Fitting a nanobody to an ETS domain

How does a binder cover an oily surface without clashing with the charges around it? This site on an ETS domain-containing protein is largely helical, and it mixes tryptophan, methionine and valine with acidic and basic side chains. Burying nonpolar groups generally pays, while burying polar ones costs energy unless they find partners.

The target sequence is: NGPIQLWQFLLDLLMNPNYCHVIAWTGDGWEFKLINPDKVAELWGRQKCKPKMNYEKLSRGLRYYYDKKIIIKTAGKRYVYRFICDMKQLVMSDSPSEL

The starting nanobody is: EVQLVESGGGVVQPGGSLRLSCAASGFTLSDYIMYWYRQAAGIERELIAAIVSNNFPLYVDSVKGRFTISRDNSENTMYLQMNSLRAEDTGLYYCARRALGLLSGDLNFMNIDSWGQGTLVTVSS

Modelled complex:
């Protein structure tokens, strides 16, 4: 169980109601929107001890997931993404780092 | 204080049905990922179902199609409807709450911070 992955971090934010003003499910299955992408990046930077983290860098991490079939971007919608992997694995696994 | 109380267990014949309840107090159930676990004699406690804050249900393969997890936010209660019960479903059933540990903690993905005491389900002919 290595260091936290970006997808785990995003899922944990989505599952915490205190962050609903920053990131939220859109209501269409596993689709979500970064309501405040700069704040999401700031929080991610705190988690990784990377104070220069910004949305540009975070978005490159998200694009890495497209080829891994973990997360894709919703075409035509700004800051909107979707989990496309087996969410059972992400939510119900003791060792979620294996995607 | 956080408390989870399971009920609805009992003895049922194979092919029968039971509905388990998990009454929550001290927190709003819909704010958390909630789980059902079960434990048969001599076996580790196993996760069988989850309900996510977006209300999406998830199941392990052995119960998918037979069990339905749901919740009633007005009663602050989670349910497990169990149909087509089999002998291997016999065990002690627990509900569990996943911790909200983002801002200052390491992500332990299965960090359960509250368990109920369990309700016994026996499937026997």
């Amino acid at each position: 169980n290595g260091p936290i992955q970006l997808w785990q971090f995003l899922l944990d934010l989505l599952m915490n109601p205190n962050y609903c003003h920053v990131i939220a499910w859109t209501g269409d299955g596993w689709e979500f929107k970064l309501i405040n992408p700069d704040k999401v990046a700031e929080l991610w930077g705190r988690q990784k001890c990377k104070p220069k983290m910004n949305y540009e860098k975070l978005s490159r991490g998200l694009r890495y997931y497209y080829d891994k079939k973990i997360i894709i971007k919703t075409a035509g919608k700004r800051y909107v993404y979707r989990f496309i992997c087996d969410m059972k694995q992400l939510v119900m696994s003791d060792s979620p780092s294996e995607l | 204080e956080v408390q989870l109380v399971e009920s609805g267990g009992g003895v049922v014949q194979p092919g029968g049905s039971l509905r388990l309840s998990c009454a929550a107090s001290g927190f709003t159930l819909s704010d958390y990922i909630m789980y059902w676990y079960r434990q048969a004699a001599g076996i580790e406690r196993e996760l069988i179902a989850a309900i996510v804050s977006n209300n999406f249900p998830l199941y392990v393969d052995s119960v998918k199609g037979r069990f339905t997890i749901s919740r009633d936010n007005s009663e602050n209660t989670m349910y497990l409807q169990m149909n087509s019960l089999r002998a291997e479903d016999t065990g002690l059933y627990y509900c569990a709450r996943r911790a909200l540990g983002l801002l200052s903690g390491d992500l332990n993905f299965m960090n359960i911070d509250s368990w109920g005491q369990g309700t016994l389900v026996t499937v026997s002919s």

All structures and binding effects here are computed, not measured. Residues are numbered sequentially along each chain rather than by an antibody scheme. Every mutation is in the binder, and each candidate is made from and compared with the best design so far, the incumbent.

What happens with p.Val52Ile + p.Phe109Lys + p.Met110Lys? In CDR2, Val52 rests on target Trp30 and Val91. In CDR3, Phe109 meets target Trp7, Leu11 and Pro96, while Met110 meets Met92, Ser93 and Asp94. The candidate is predicted to bind worse. It has no reliable modelled pose, and the loss cannot be assigned to any one mutation.

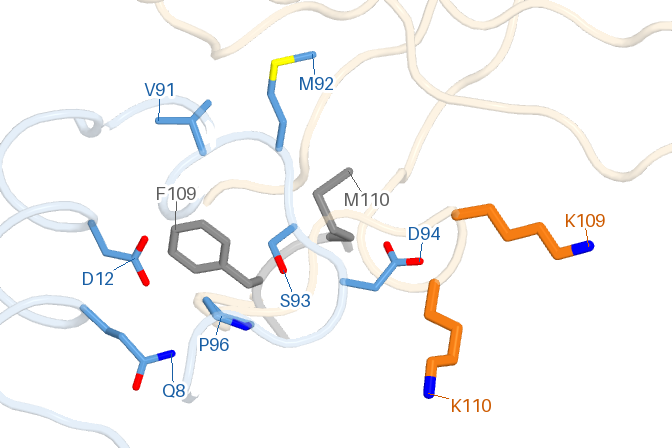
Mutations p.Phe109Lys + p.Met110Lys are laid onto the incumbent's pose, with old side chains gray, new ones orange and target residues, including Met92, Asp94 and Pro96, blue. Dashes in these pictures mark polar contacts in a single prediction; a bond that most other predictions lack is treated as absent in the text.

Does p.Asp31Tyr matter, where CDR1 leans on target Pro17? Predicted affinity is essentially unchanged, so aspartate stays. The tyrosine touches the same proline, and its ring apparently adds little.

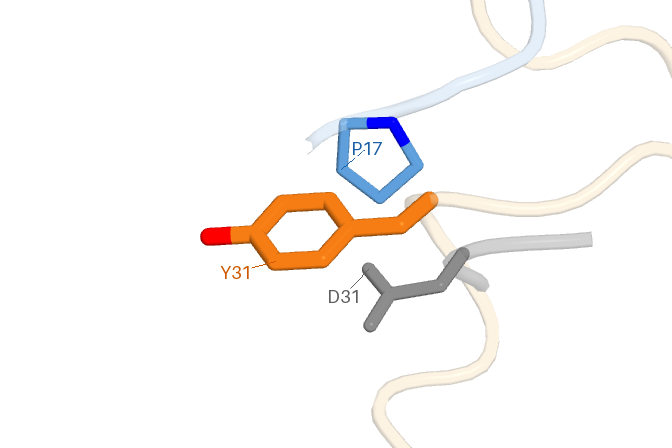
Mutation p.Asp31Tyr is shown beside target Pro17.

What does p.Leu100Ala do to a CDR3 position that lies against target Asn16 and Pro17? It comes out behind in the prediction. The pose is uncertain, but a methyl group is probably too short to cover this loop.

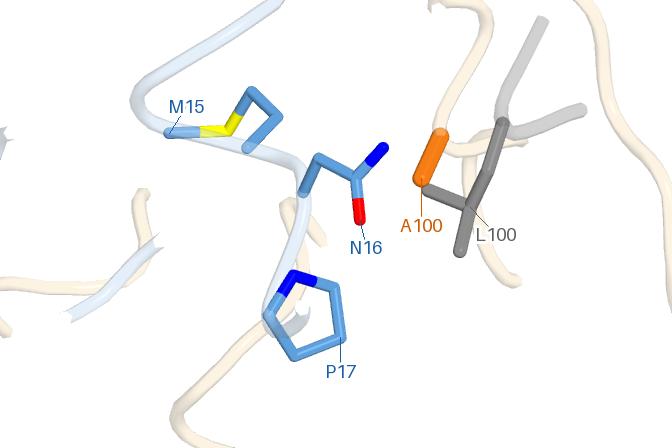
Mutation p.Leu100Ala appears with target Met15, Asn16 and Pro17.

How does p.Asn54Glu fare, given that this CDR2 asparagine sits against target Trp25? Predicted affinity is far lower. No dependable pose emerges, though a longer, charged side chain may be hard to accommodate beside the tryptophan.

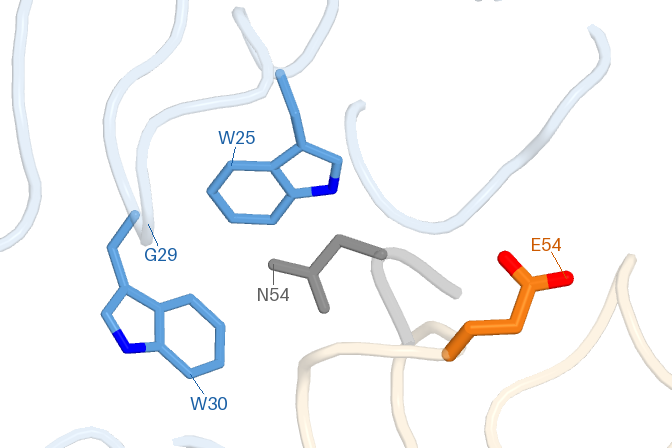
Mutation p.Asn54Glu is laid onto the incumbent's pose near target Trp25, Gly29 and Trp30.

Would the uncharged p.Asn54Met suit that same contact with target Trp25? It is computed to be unfavorable, though less so than glutamate, and its placement is also unresolved. Together the results suggest that asparagine's compact, polar amide fits better than a longer side chain.

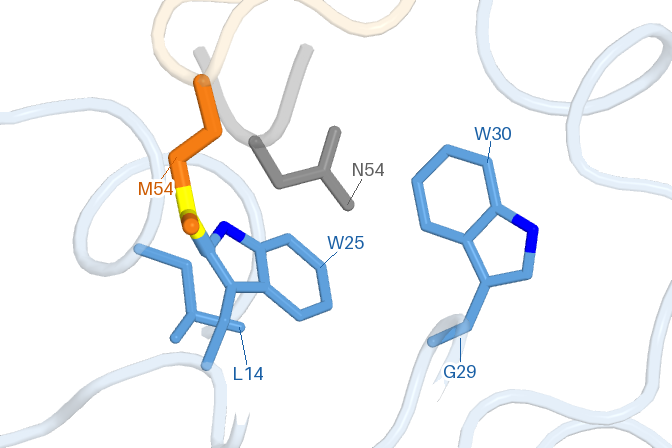
Mutation p.Asn54Met is drawn with target Leu14, Trp25, Gly29 and Trp30.

What about p.Phe109Lys alone, replacing the ring that touches target Trp7, Leu11 and Pro96? This candidate comes out ahead in the prediction and becomes the incumbent. The lysine only grazes target Asp94, but its positive charge may suit that acidic neighbor. Elsewhere, binder Ile33 reaches target Val91, binder Asn54 reaches Trp30, and the backbone of binder Tyr59 hydrogen-bonds to Lys88. The earlier triple's loss therefore seems to involve its other mutations.

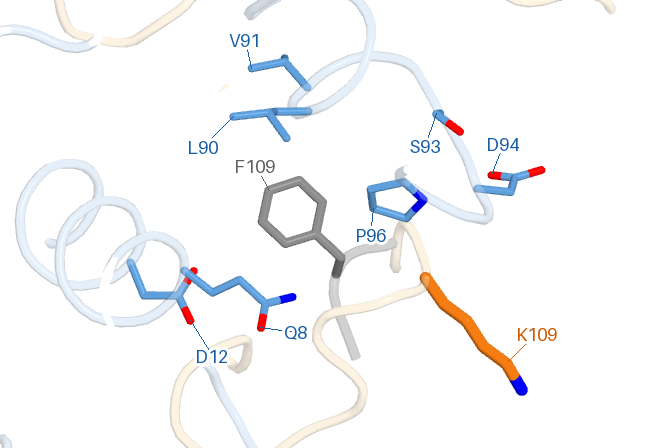
Mutation p.Phe109Lys is shown among target Gln8, Asp12, Asp94 and Pro96.

How does p.Leu103Phe affect CDR3, where the leucine lies on target Phe9 and Tyr19? The candidate is predicted to bind better, and the mutation is carried forward. The ring occupies a different patch, formed by target Ile4, Trp7, Gln8, Leu11 and Asp12, and its backbone hydrogen-bonds to Asp12. It plausibly helps by covering helix surface that binder Phe109 once occupied.

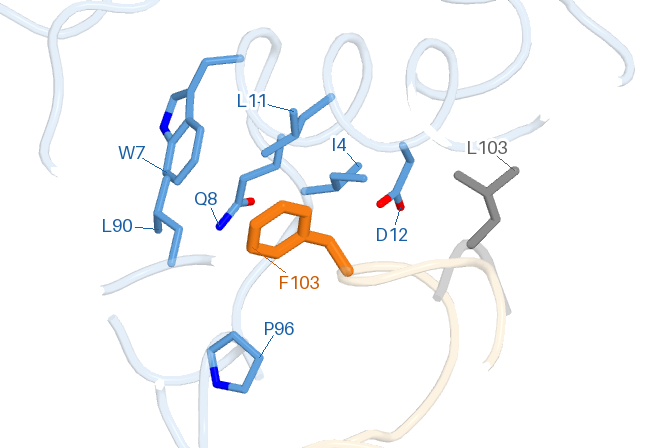
Mutation p.Leu103Phe is shown by target Ile4, Trp7 and Leu11, with the old binder laid onto the new pose.

Is there room for p.Ser53Arg, where a CDR2 serine just brushes target Leu14, Met15 and Trp25? The mutation is computed to be strongly unfavorable. Without a trustworthy pose, crowding by the long, charged arginine remains a reasonable guess.

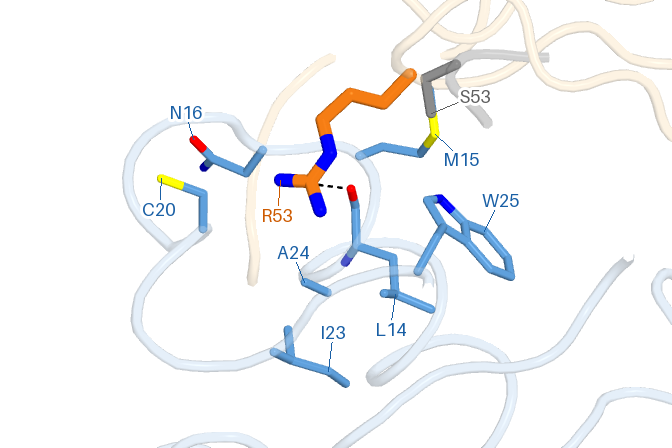
Mutation p.Ser53Arg appears beside target Leu14, Met15 and Trp25.

What follows from p.Leu58Gln, at a CDR2 leucine nestled among target Trp30, Lys88, Val91 and Met92? Predicted affinity is much lower, and the binding geometry is uncertain. A polar amide is likely a poor substitute in such greasy surroundings.

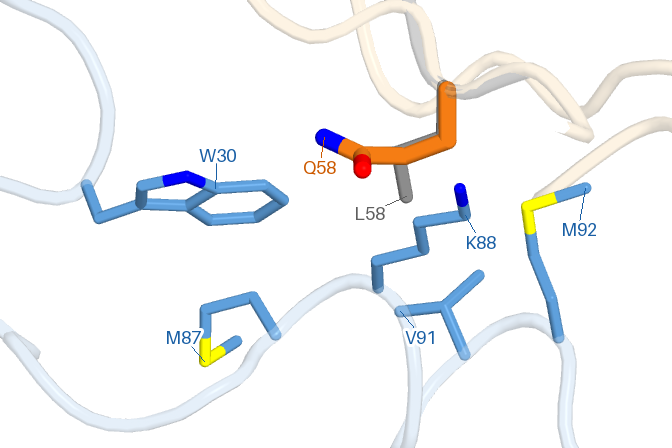
Mutation p.Leu58Gln is laid onto the incumbent's pose among target Trp30, Lys88, Val91 and Met92.

Where does p.Asn54Arg + p.Arg98Asn + p.Gly101Asn land? Binder Asn54 touches target Trp25 and Trp30 and hydrogen-bonds to the Gly29 backbone. In CDR3, Arg98 bonds to the backbone of target Val91, and Gly101 skims target Asp12. The candidate falls far behind in the prediction, with no clear pose. Losing those hydrogen bonds could be responsible, but the three effects cannot be separated.

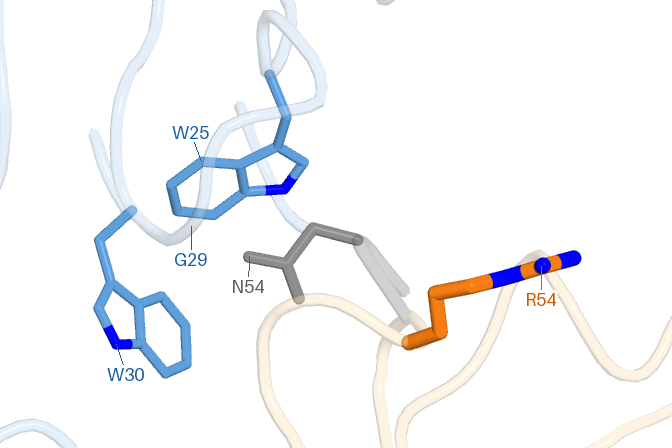
Mutation p.Asn54Arg is laid onto the incumbent's pose beside target Trp25, Gly29 and Trp30.

Does p.Ile33Tyr suit the CDR1 position touching target Met15 and Val91? This candidate is predicted to bind far worse. It cannot be placed with confidence, but the ring may be too bulky for the space isoleucine fills.

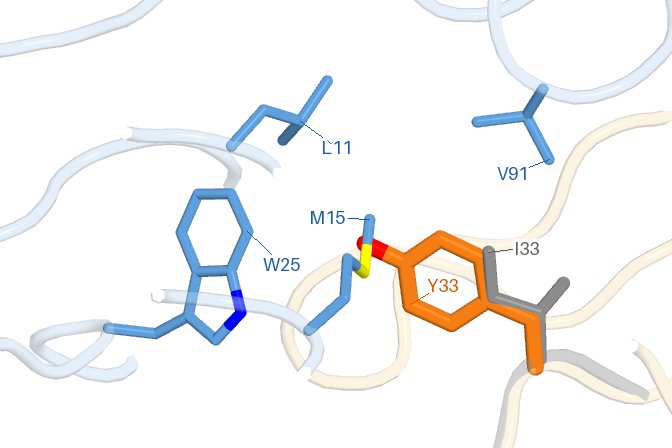
Mutation p.Ile33Tyr is laid onto the incumbent's pose near target Met15 and Val91.

What is the effect of p.Asp31Val + p.Tyr59Gln + p.Phe103Ala? Binder Asp31 meets target Pro17, the backbone of binder Tyr59 bonds to target Lys88, and binder Phe103 covers the patch around target Trp7 and Leu11. The combination is computed to be highly unfavorable and yields no reliable pose. Removing the Phe103 ring is a natural suspect, although this candidate does not isolate it.

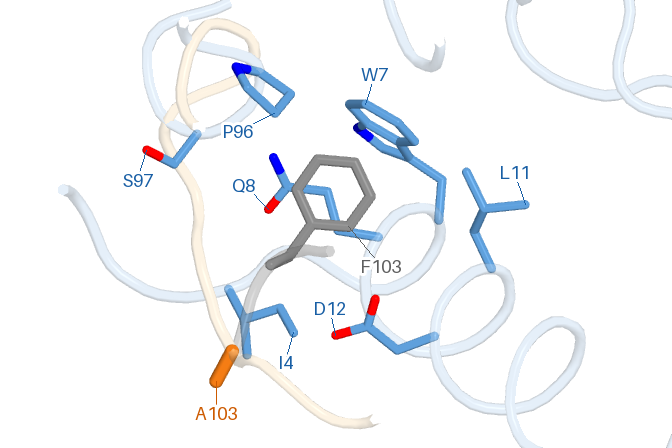
Mutation p.Phe103Ala is laid onto the incumbent's pose by target Ile4, Trp7 and Leu11.

What if p.Lys109Asp reverses a charge that lightly touches target Asp94 and Pro96? Predicted affinity drops sharply. The pose is unresolved, but repulsion from target Asp94 would fit the computed order here: lysine, then phenylalanine, with aspartate also well behind lysine.

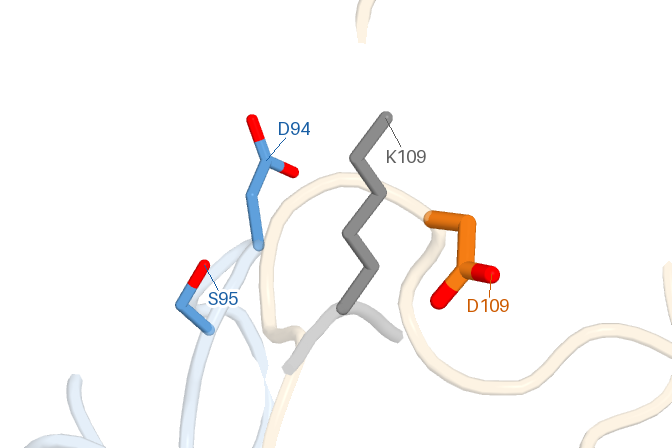
Mutation p.Lys109Asp is laid onto the incumbent's pose near target Asp94 and Ser95.

Does p.Leu107His make a difference, when this CDR3 leucine only grazes target Asn1? Predicted affinity is higher, and the candidate becomes the incumbent. Histidine grazes the same residue, and binder Met110 loses its contact with target Ser93, so the contacts do not explain the gain.

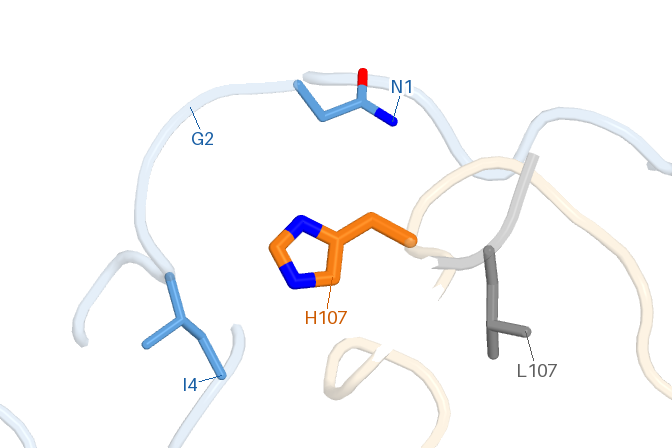
Mutation p.Leu107His is shown near target Asn1, Gly2 and Ile4, with the old binder laid onto the new pose.

How does p.Phe56Tyr + p.Leu100Phe + p.Ser104Thr compare? In CDR2, Phe56 rests on target Gly29 and Trp30. In CDR3, Leu100 touches target Pro17, and the Ser104 backbone hydrogen-bonds to target Asp12. The candidate comes out ahead in the prediction, and all three mutations are kept. Tyr56 retains the same partners, Phe100 spreads across target Met15, Asn16 and Pro17, and Thr104 merely brushes Asp12. Binder Asn108 also gains a hydrogen bond to target Ser97. Broader coverage by Phe100 may contribute, but the credit belongs to the set.

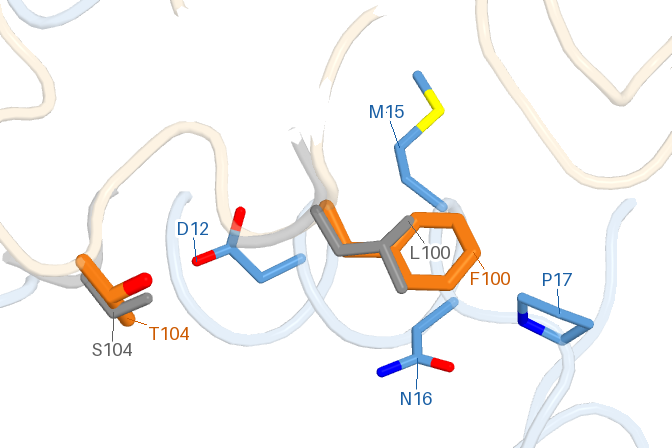
Mutations p.Leu100Phe + p.Ser104Thr appear with target Asp12, Met15, Asn16 and Pro17.

Would p.Ile33Phe, a ring without tyrosine's hydroxyl, serve where isoleucine now touches target Met15? It is predicted to bind much worse, so isoleucine stays. The ring contacts target Met15 and Val91, and binder Leu102 reaches target Leu11, but binder Val52 loses Met15 and binder Asn108 loses its bond to Ser97. Since both aromatic replacements fare badly, bulk is the likelier problem.

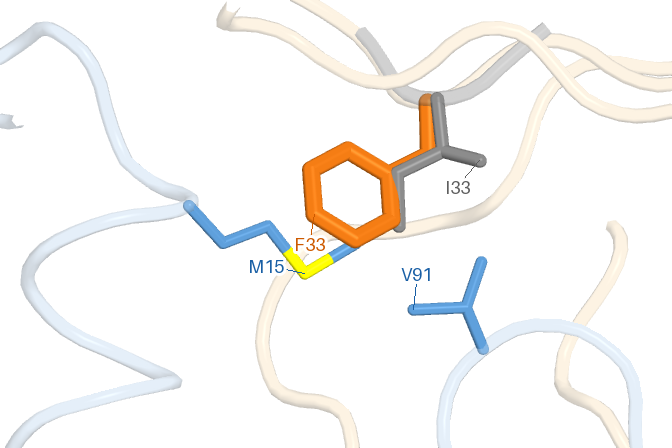
Mutation p.Ile33Phe is drawn with target Met15 and Val91.

The best design overall carries p.Phe56Tyr + p.Leu100Phe + p.Leu103Phe + p.Ser104Thr + p.Leu107His + p.Phe109Lys. It is predicted to bind far better than the start, and its interface is modelled with confidence.

Its sequence is: EVQLVESGGGVVQPGGSLRLSCAASGFTLSDYIMYWYRQAAGIERELIAAIVSNNYPLYVDSVKGRFTISRDNSENTMYLQMNSLRAEDTGLYYCARRAFGLFTGDHNKMNIDSWGQGTLVTVSS

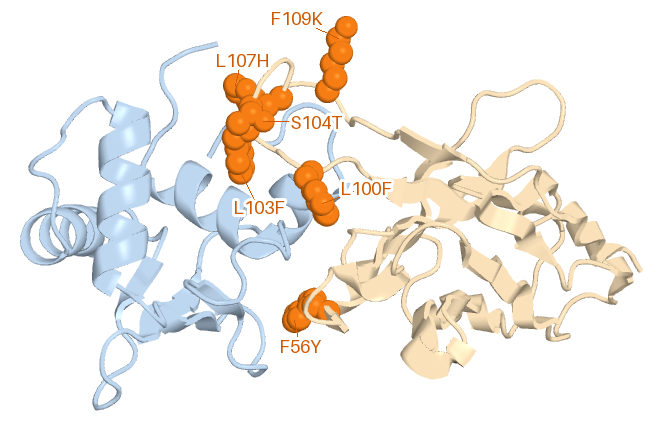
The final complex shows the target in pale blue and the binder in pale orange, with side chains that differ from the start as orange spheres.

What, then, does this target want? The predictions favor nonpolar side chains of moderate size over target Met15, Trp30, Val91 and Met92, supplied by binder Ile33, Val52 and Leu58. They favor phenylalanine at binder position 103, against target Trp7 and Leu11, and something larger than alanine at 100, over target Pro17. Tyr56, Phe100 and Thr104 are supported only as a group, and His107 is favored without an evident structural reason.

Among the polar positions, the predictions favor binder Asn54, bonded to the backbone of target Gly29, and Lys109 near target Asp94. In the model, binder Tyr35 and Arg98 also hold the backbone of target Val91, and binder Asp61 forms a salt bridge with target Lys88, though none of these three is tested alone. The predictions argue against aromatic rings at binder position 33, arginine at 53, longer side chains at 54, a polar amide at 58 and negative charge at 109.